A tryptophan, with a tyrosine beside it, marks one end of the site on this bacterial HEAT repeat domain-containing protein. From there the surface runs across several helices, through charged and polar side chains, to a patch rich in leucine. The binder is a 64-residue minibinder that meets it with two helices.

The target: MGPFRETWTKAEVEAVIARGDPAELLYVPLVVSLDPPGRVWAEQICLRLAGHPSPDVRGNALLGLGHLARIFRSLHRRRVQPAIEAGLQDRDPGVRGHASSAAEDVAWYLGWVLAGREHTRGRPVCPR

The starting binder: MPLTPEERREFAEFQLRRAASYISMIGNIIRYQENEGKPLTPEQQAIVDRLAQEAVDALRPLVQ

Computed backbone of the complex, before any changes:
């Protein structure tokens, strides 16, 4: 079952990716972004899957990047921003929707200015 | 500094979009599983349950 259990390892995630079954792969970005062991590793997993041929896999990868922005308040902009922008132009409407959500997350939590969005607020309104 | 009415509306809108994204992920999983003709495993169901909880958490500050 690999990373679909309550506890999992990075090696189990790599094994799922190596098997390459989209039915398993669509869960990988969700698992690693919901319970990330660290930003750099989880971000790299989502980036690897953001280009996957299955729209469900790459859409979930983009949503995962948005989750990581919320958790870590920092992402590798030079790698992540182009992945989100490619998703906004994706031929699949579900992928475009997930990319739009990720774009709003990085604007809100990280203050990134994406193409055509110069004055995103960027600060969370949070009663913390 | 208290939130302005505009800031409160922006926060609510952002939280609603977050919740909608989690719900869309659940929908993707259900549609994929229906196309495969396989029931979710208990581990896959746990992921769906976790996504549902994330949606609830996004909505919680909007509900008194």
């Amino acid at each position: 079952m690999g990373p679909f259990r309550e506890t999992w390892t990075k090696a189990e995630v790599e094994a799922v990716i190596a098997r390459g079954d989209p039915a398993e792969l669509l869960y990988v970005p969700l698992v690693v972004s919901l319970d990330p062991p660290g930003r750099v590793w989880a971000e790299q997993i989502c980036l690897r899957l953001a280009g996957h041929p299955s729209p469900d896999v790459r859409g979930n990868a983009l949503l995962g990047l948005g989750h990581l922005a919320r958790i870590f308040r920092s992402l590798h902009r030079r790698r992540v921003q182009p992945a989100i922008e490619a998703g906004l132009q994706d031929r699949d409407p579900g992928v475009r929707g997930h990319a739009s959500s990720a774009a709003e997350d990085v604007a809100w939590y990280l203050g990134w200015v994406l193409a055509g969005r110069e004055h995103t607020r960027g600060r969370p309104v949070c009663p913390r | 500094m208290p939130l302005t009415p505009e800031e409160r509306r922006e926060f609510a809108e952002f939280q609603l979009r977050r919740a909608a994204s989690y719900i869309s992920m659940i929908g993707n999983i259900i549609r994929y599983q229906e196309n495969e003709g396989k029931p979710l495993t208990p581990e896959q169901q746990a992921i769906v349950d976790r996504l549902a909880q994330e949606a609830v958490d996004a909505l919680r500050p909007l509900v008194q």

Every structure and effect here comes from a prediction model rather than a measurement, and real binding may differ. Each mutant is built on the best design so far, the incumbent, and compared with it.

My guess, going by the prediction, is that Q33M weakens binding. The binder's Q33, on the first helix, has no lasting contact with the target, and with methionine there the model cannot place the binder reliably. The contacts offer no explanation, and the starting design stays.

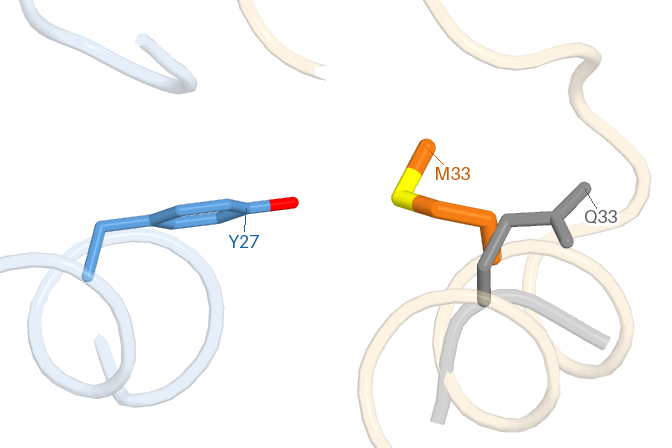
Q33M near the target's Y27, with the old side chain in gray, the new one in orange and target residues in blue. Dashes in these pictures mark polar contacts in a single prediction; the text follows the consensus of the predictions, so the two can differ.

Given R50E, the model would expect diminished binding. On the binder's second helix, R50 lies against the target's L34, hydrogen bonds to its backbone and forms a salt bridge with the target's D35. The mutant has no dependable pose, plausibly because glutamate faces that aspartate with a like charge. R50 stays.

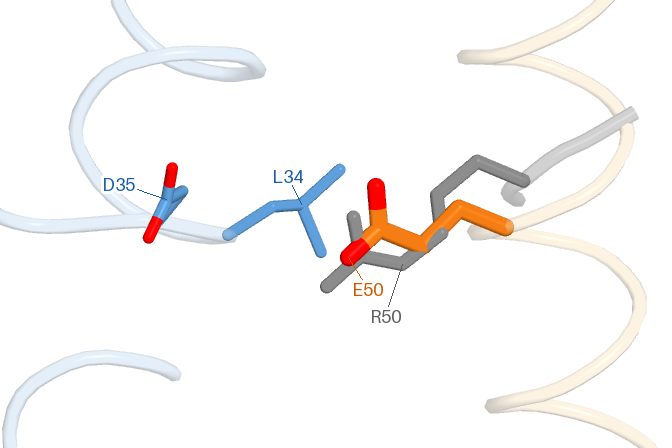
R50E beside the target's L34 and D35.

With E36A/L51A, predicted affinity rises sharply. The binder's E36 only grazes the target's A23, and L51 only brushes its L30 and L34. Afterward A36 makes no regular contact, while A51 settles against L30. Elsewhere, the binder's Y22 reaches L30, its S21 hydrogen bonds to the target's H67, and its E10 shifts from the target's R121 to W108, though some other contacts lapse.

Smaller side chains may let the helices seat better, but neither edit can take the credit alone. The double mutant becomes the incumbent.

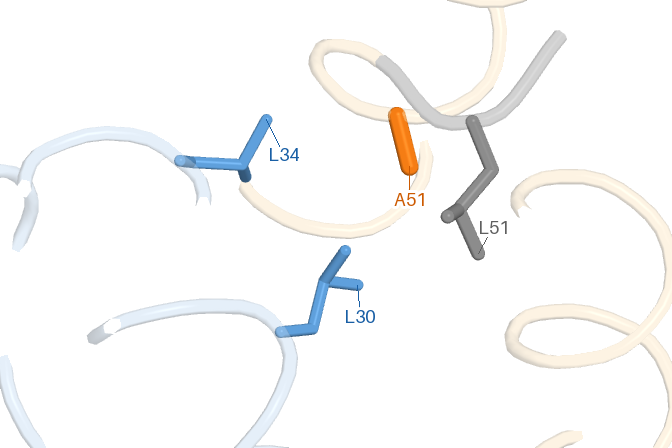
L51A with the target's L30 and L34.

Taken alone, A46R is predicted to bind about as tightly as the incumbent. Neither alanine nor arginine at this spot on the second helix engages the target consistently, so the added length and charge seem to go unused. The edit is not kept.

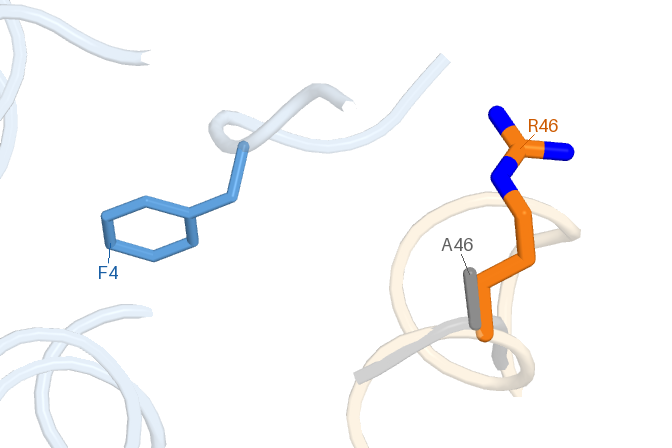
A46R near the target's F4.

For predicted binding, E10D is inconsequential. Early in the binder's first helix, the shorter acid leans on the target's W108 just as glutamate does. A salt bridge between the binder's K38 and the target's D21 disappears at no apparent cost, and the incumbent stands.

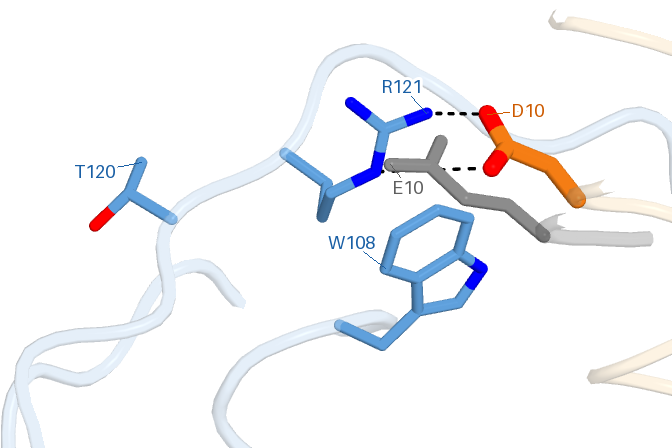
E10D with the target's W108, T120 and R121.

My reading of the model is that F14R strengthens binding. The binder's F14 rests against the target's W108 and Y109, whereas arginine keeps only W108. The K38 salt bridge goes, as does a hydrogen bond from the backbone of the binder's M25 to the target's N60.

Those losses do not explain a gain. Arginine can lie along an aromatic ring, and its charge may suit the target's nearby E104 and D105, though it shows no salt bridge to either. F14R joins the incumbent.

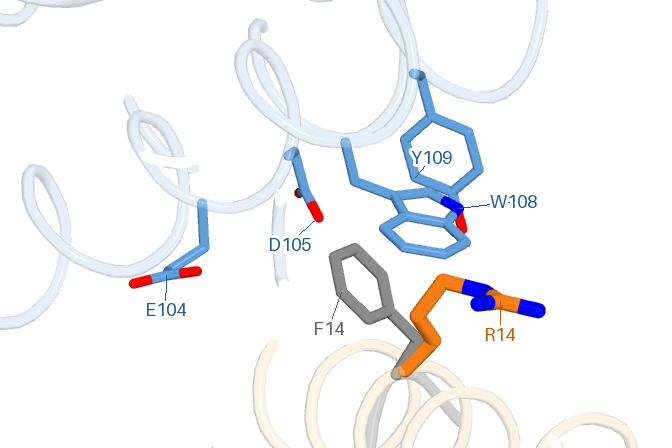
F14R among the target's E104, D105, W108 and Y109.

Given I29L, the model expects greatly diminished binding. On the first helix, both isoleucine and leucine touch the target's L26 and Y27, but with leucine the binder shifts position. The two are equally large and similarly greasy, which suggests that shape matters here, perhaps isoleucine's branch close to the backbone. I29 stays.

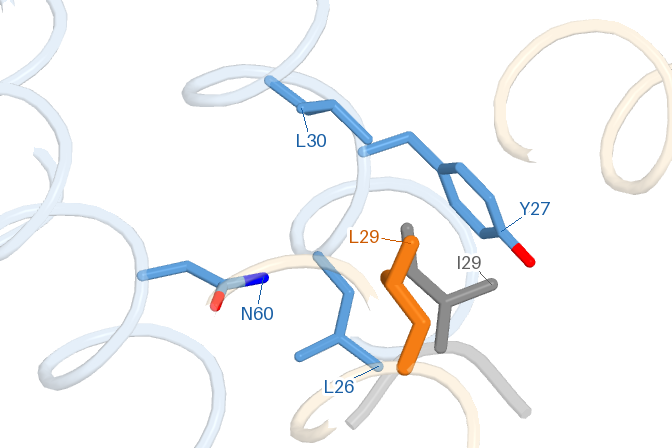
I29L with the target's L26, Y27, L30 and N60.

With N28V, computed affinity falls steeply. The binder's N28 sits against the target's D56 and hydrogen bonds to its N60. Valine's side chain cannot make that bond, a likely handicap in such polar surroundings, and the model finds no convincing pose. The incumbent is unchanged.

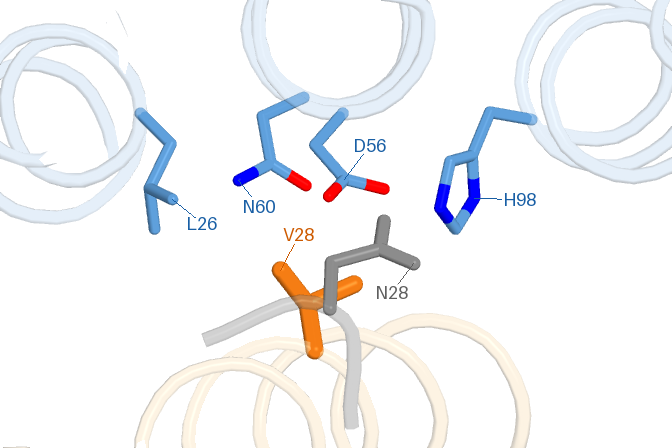
N28V with the target's L26, D56, N60 and H98.

E13L, on its own, should bind about as well as the incumbent, according to the model. Neither side chain at this first-helix position holds on to the target. Farther along, the binder's M25 backbone regains its hydrogen bond to the target's N60, and its N28 forms one to the target's H98, without a clear benefit. E13 stays.

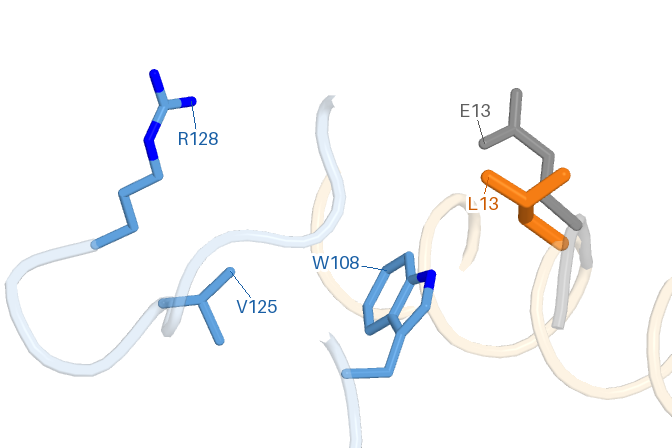
E13L near the target's W108, V125 and R128.

For binding to the target, Y32D is predicted to be very harmful. The binder's Y32 spreads over the target's P22, A23, L26 and D56 and hydrogen bonds to its S54. Aspartate leaves the pose uncertain, probably because it gives up the ring's broad cover and brings a negative charge near D56. The tyrosine is retained.

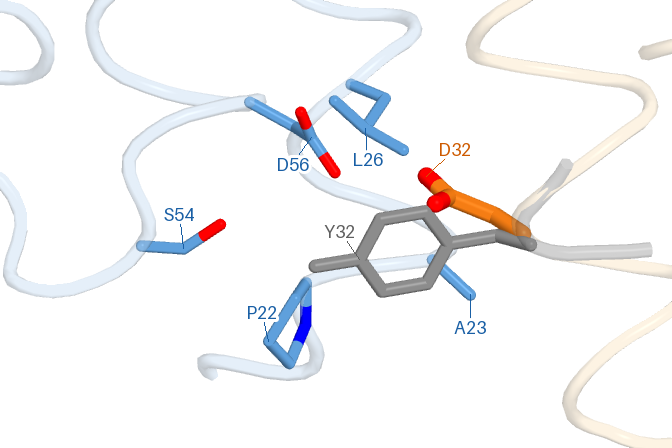
Y32D, laid onto the earlier design's pose, with the target's P22, A23, L26, S54 and D56.

Going by the model, I would guess that E13K/N28Q weakens binding a great deal. The binder's E13 has no regular contact to lose, while N28 has its hold on the target's D56 and N60. No reliable pose emerges. Glutamine may be too long to present its amide properly, but the charge reversal at 13 could also contribute. Neither edit is kept.

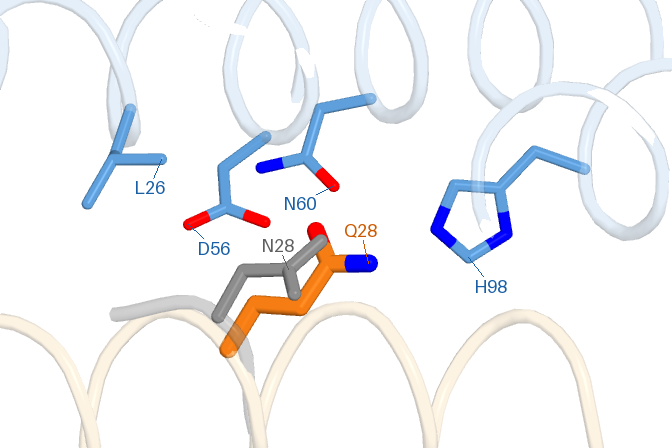
N28Q with the target's L26, D56, N60 and H98.

Given M25F, the expectation is much poorer binding. The binder's M25, in the middle of the interface, nestles among the target's P29, L30, N60, L63 and H67. Phenylalanine reaches the same residues, but the binder moves, pulling its N28 off the target's D56 and its I29 off L26. A rigid ring seems to fit less well than a flexible chain, and M25 stays.

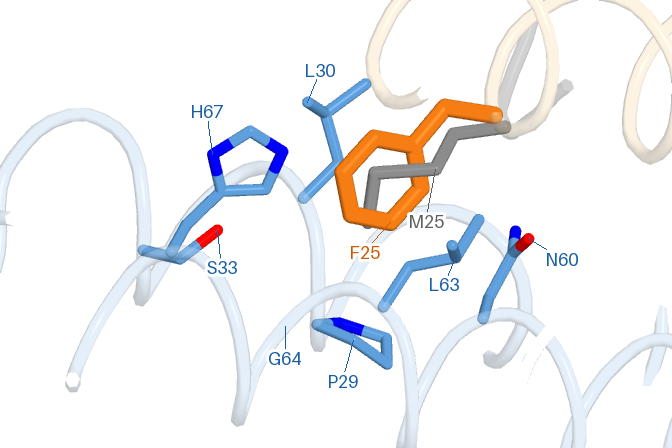
M25F amid the target's P29, L30, S33, N60, L63, G64 and H67.

With I47N/A51K, modelled affinity drops a long way. On the binder's second helix, I47 fits against the target's F4, Y27, L30 and V31, and A51 against L30. The mutant cannot be placed with confidence. Both edits bring polar groups to a greasy patch, so either or both could be responsible, and both are discarded.

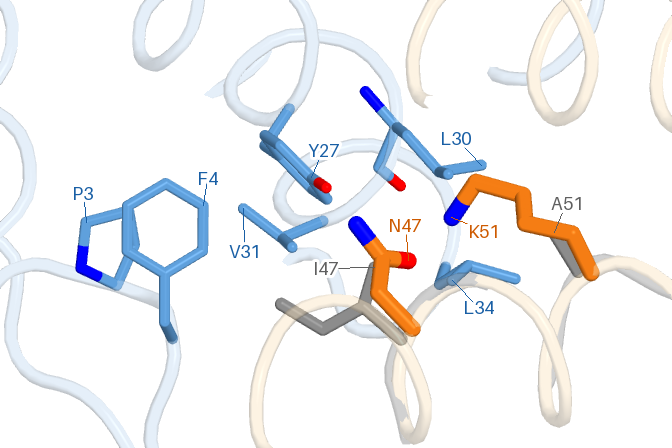
I47N/A51K, laid onto the earlier design's pose, with the target's P3, F4, Y27, L30, V31 and L34.

Taken together, R14Q/N28D are predicted to bind far less tightly than the incumbent. The binder's R14 lies on the target's W108 and its N28 bonds to the target's N60, but the mutant has no trustworthy pose. Aspartate keeps asparagine's shape while putting a negative charge beside the target's D56. That is a plausible cause, though the lost arginine may matter too. The incumbent stands.

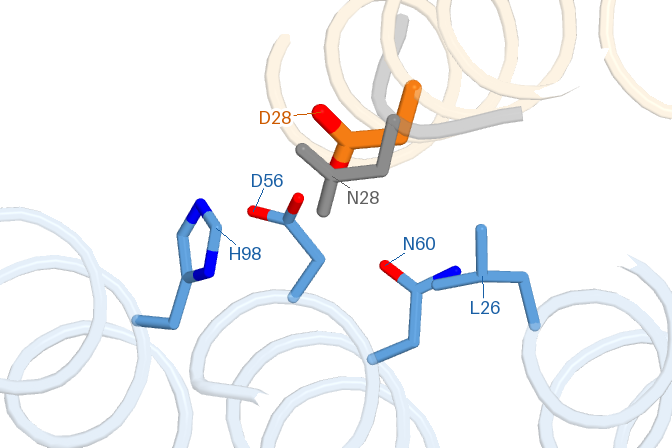
N28D, laid onto the earlier design's pose, with the target's L26, D56, N60 and H98.

For predicted binding, I29M is highly damaging. Methionine still touches the target's L26 and Y27, and the binder's N28 even gains a hydrogen bond to the target's H98, so the contacts do not account for the drop. Alongside the leucine result, it suggests a need for isoleucine's particular shape. I29 remains.

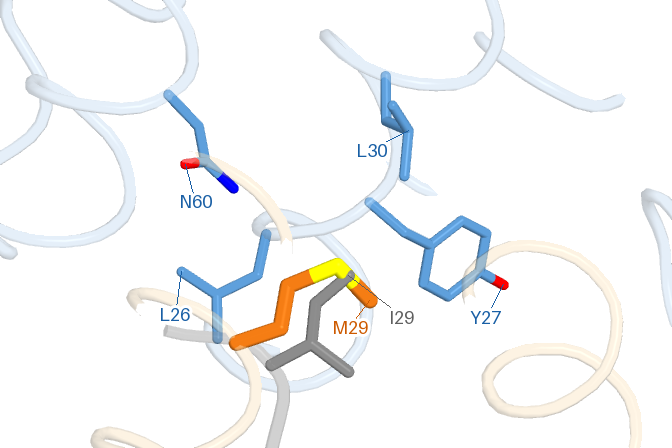
I29M with the target's L26, Y27, L30 and N60.

My guess from the prediction is that Y22D severely weakens binding. On the binder's first helix, Y22 lies against the target's L30, L34 and H67 and hydrogen bonds to its R70. With aspartate, the model is unsure where the binder sits. An acid might suit R70, but probably cannot replace a ring against the leucines. Y22 stays.

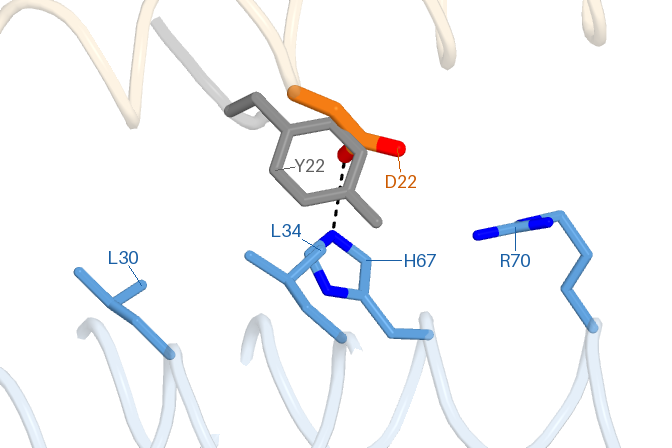
Y22D with the target's L30, L34, H67 and R70.

Given M25W, the model would expect sharply reduced binding. Tryptophan keeps methionine's neighbors, adds the target's G64 and hydrogen bonds to its N60. Meanwhile the binder's Y22, I29 and I47 lose touch with the target's L30, L26 and F4, respectively. As with phenylalanine, a bulky ring appears to make its own contacts at the expense of others. The edit is dropped.

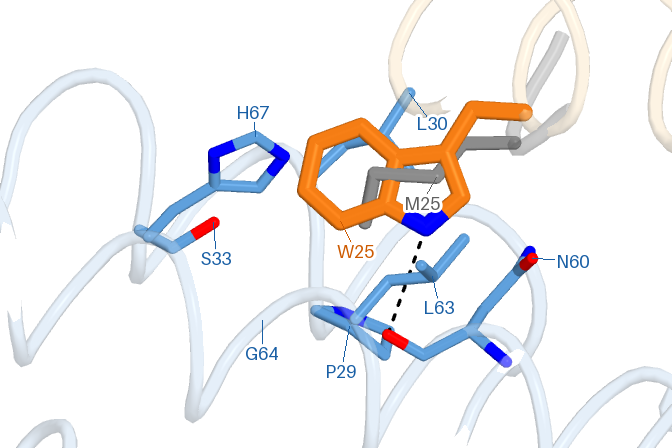
M25W amid the target's P29, L30, S33, N60, L63, G64 and H67.

With E10P, predicted affinity stays about where it was. Proline meets the target's W108 as glutamate and aspartate do, so this binder position seems not to need a charge. Proline often disrupts helices, but may be tolerated this near the start of one. The incumbent keeps E10.

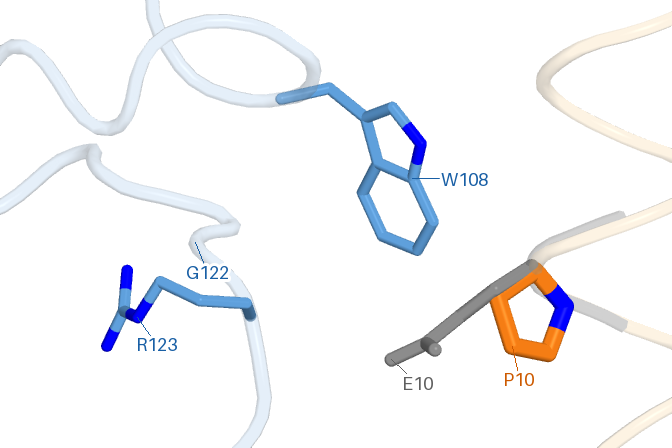
E10P with the target's W108, G122 and R123.

Taken alone on the present incumbent, Q33M is predicted to bind more tightly. Where the binder's glutamine has no lasting partner, methionine rests on the target's A23. The binder also gains hydrogen bonds from its M25 backbone to the target's N60 and from its N28 to H98, plus the salt bridge from its K38 to the target's D21.

The same edit hurt the starting design, so its effect depends on background. Perhaps the intervening edits seat the binder where methionine can reach A23. Q33M is carried forward.

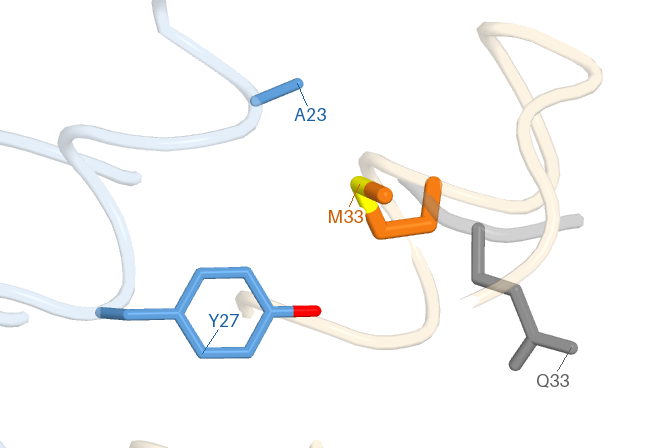
Q33M with the target's A23 and Y27.

The best design overall is therefore F14R/Q33M/E36A/L51A, with a confidently modelled interface and much stronger predicted binding than the start.

Its sequence: MPLTPEERREFAERQLRRAASYISMIGNIIRYMENAGKPLTPEQQAIVDRAAQEAVDALRPLVQ

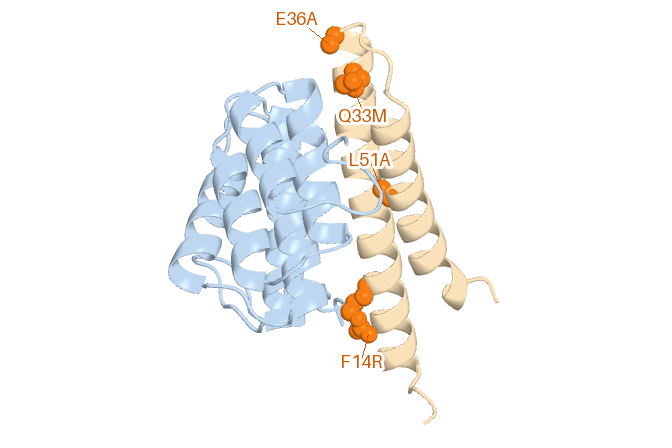
The whole final complex, with the target in pale blue, the binder in pale orange and side chains that differ from the start as orange spheres.

What the predictions favor against this target is a closely fitted hydrophobic center. The binder's flexible M25 sits by the target's P29, L30 and L63, and its branched I29 by L26 and Y27, with tyrosines at binder positions 22 and 32 on either side. The second helix covers the greasy patch with I47 and a small A51, although those two were edited only as parts of pairs.

Around that center, the model prefers asparagine at binder position 28 for the target's N60 and H98, arginine at 50 for the target's D35, and arginine at 14 against its W108. Methionine at 33 helps in the design that already carries F14R/E36A/L51A. Binder positions 10, 13 and 46 tolerate the single edits tried.

The predictions argue against bulky rings at 25, acids at 22, 32 or 50, and replacing N28 or I29, even with close chemical relatives. They also warn against judging an edit by its own contacts, since a side chain can touch more of the target while the binder as a whole fits worse.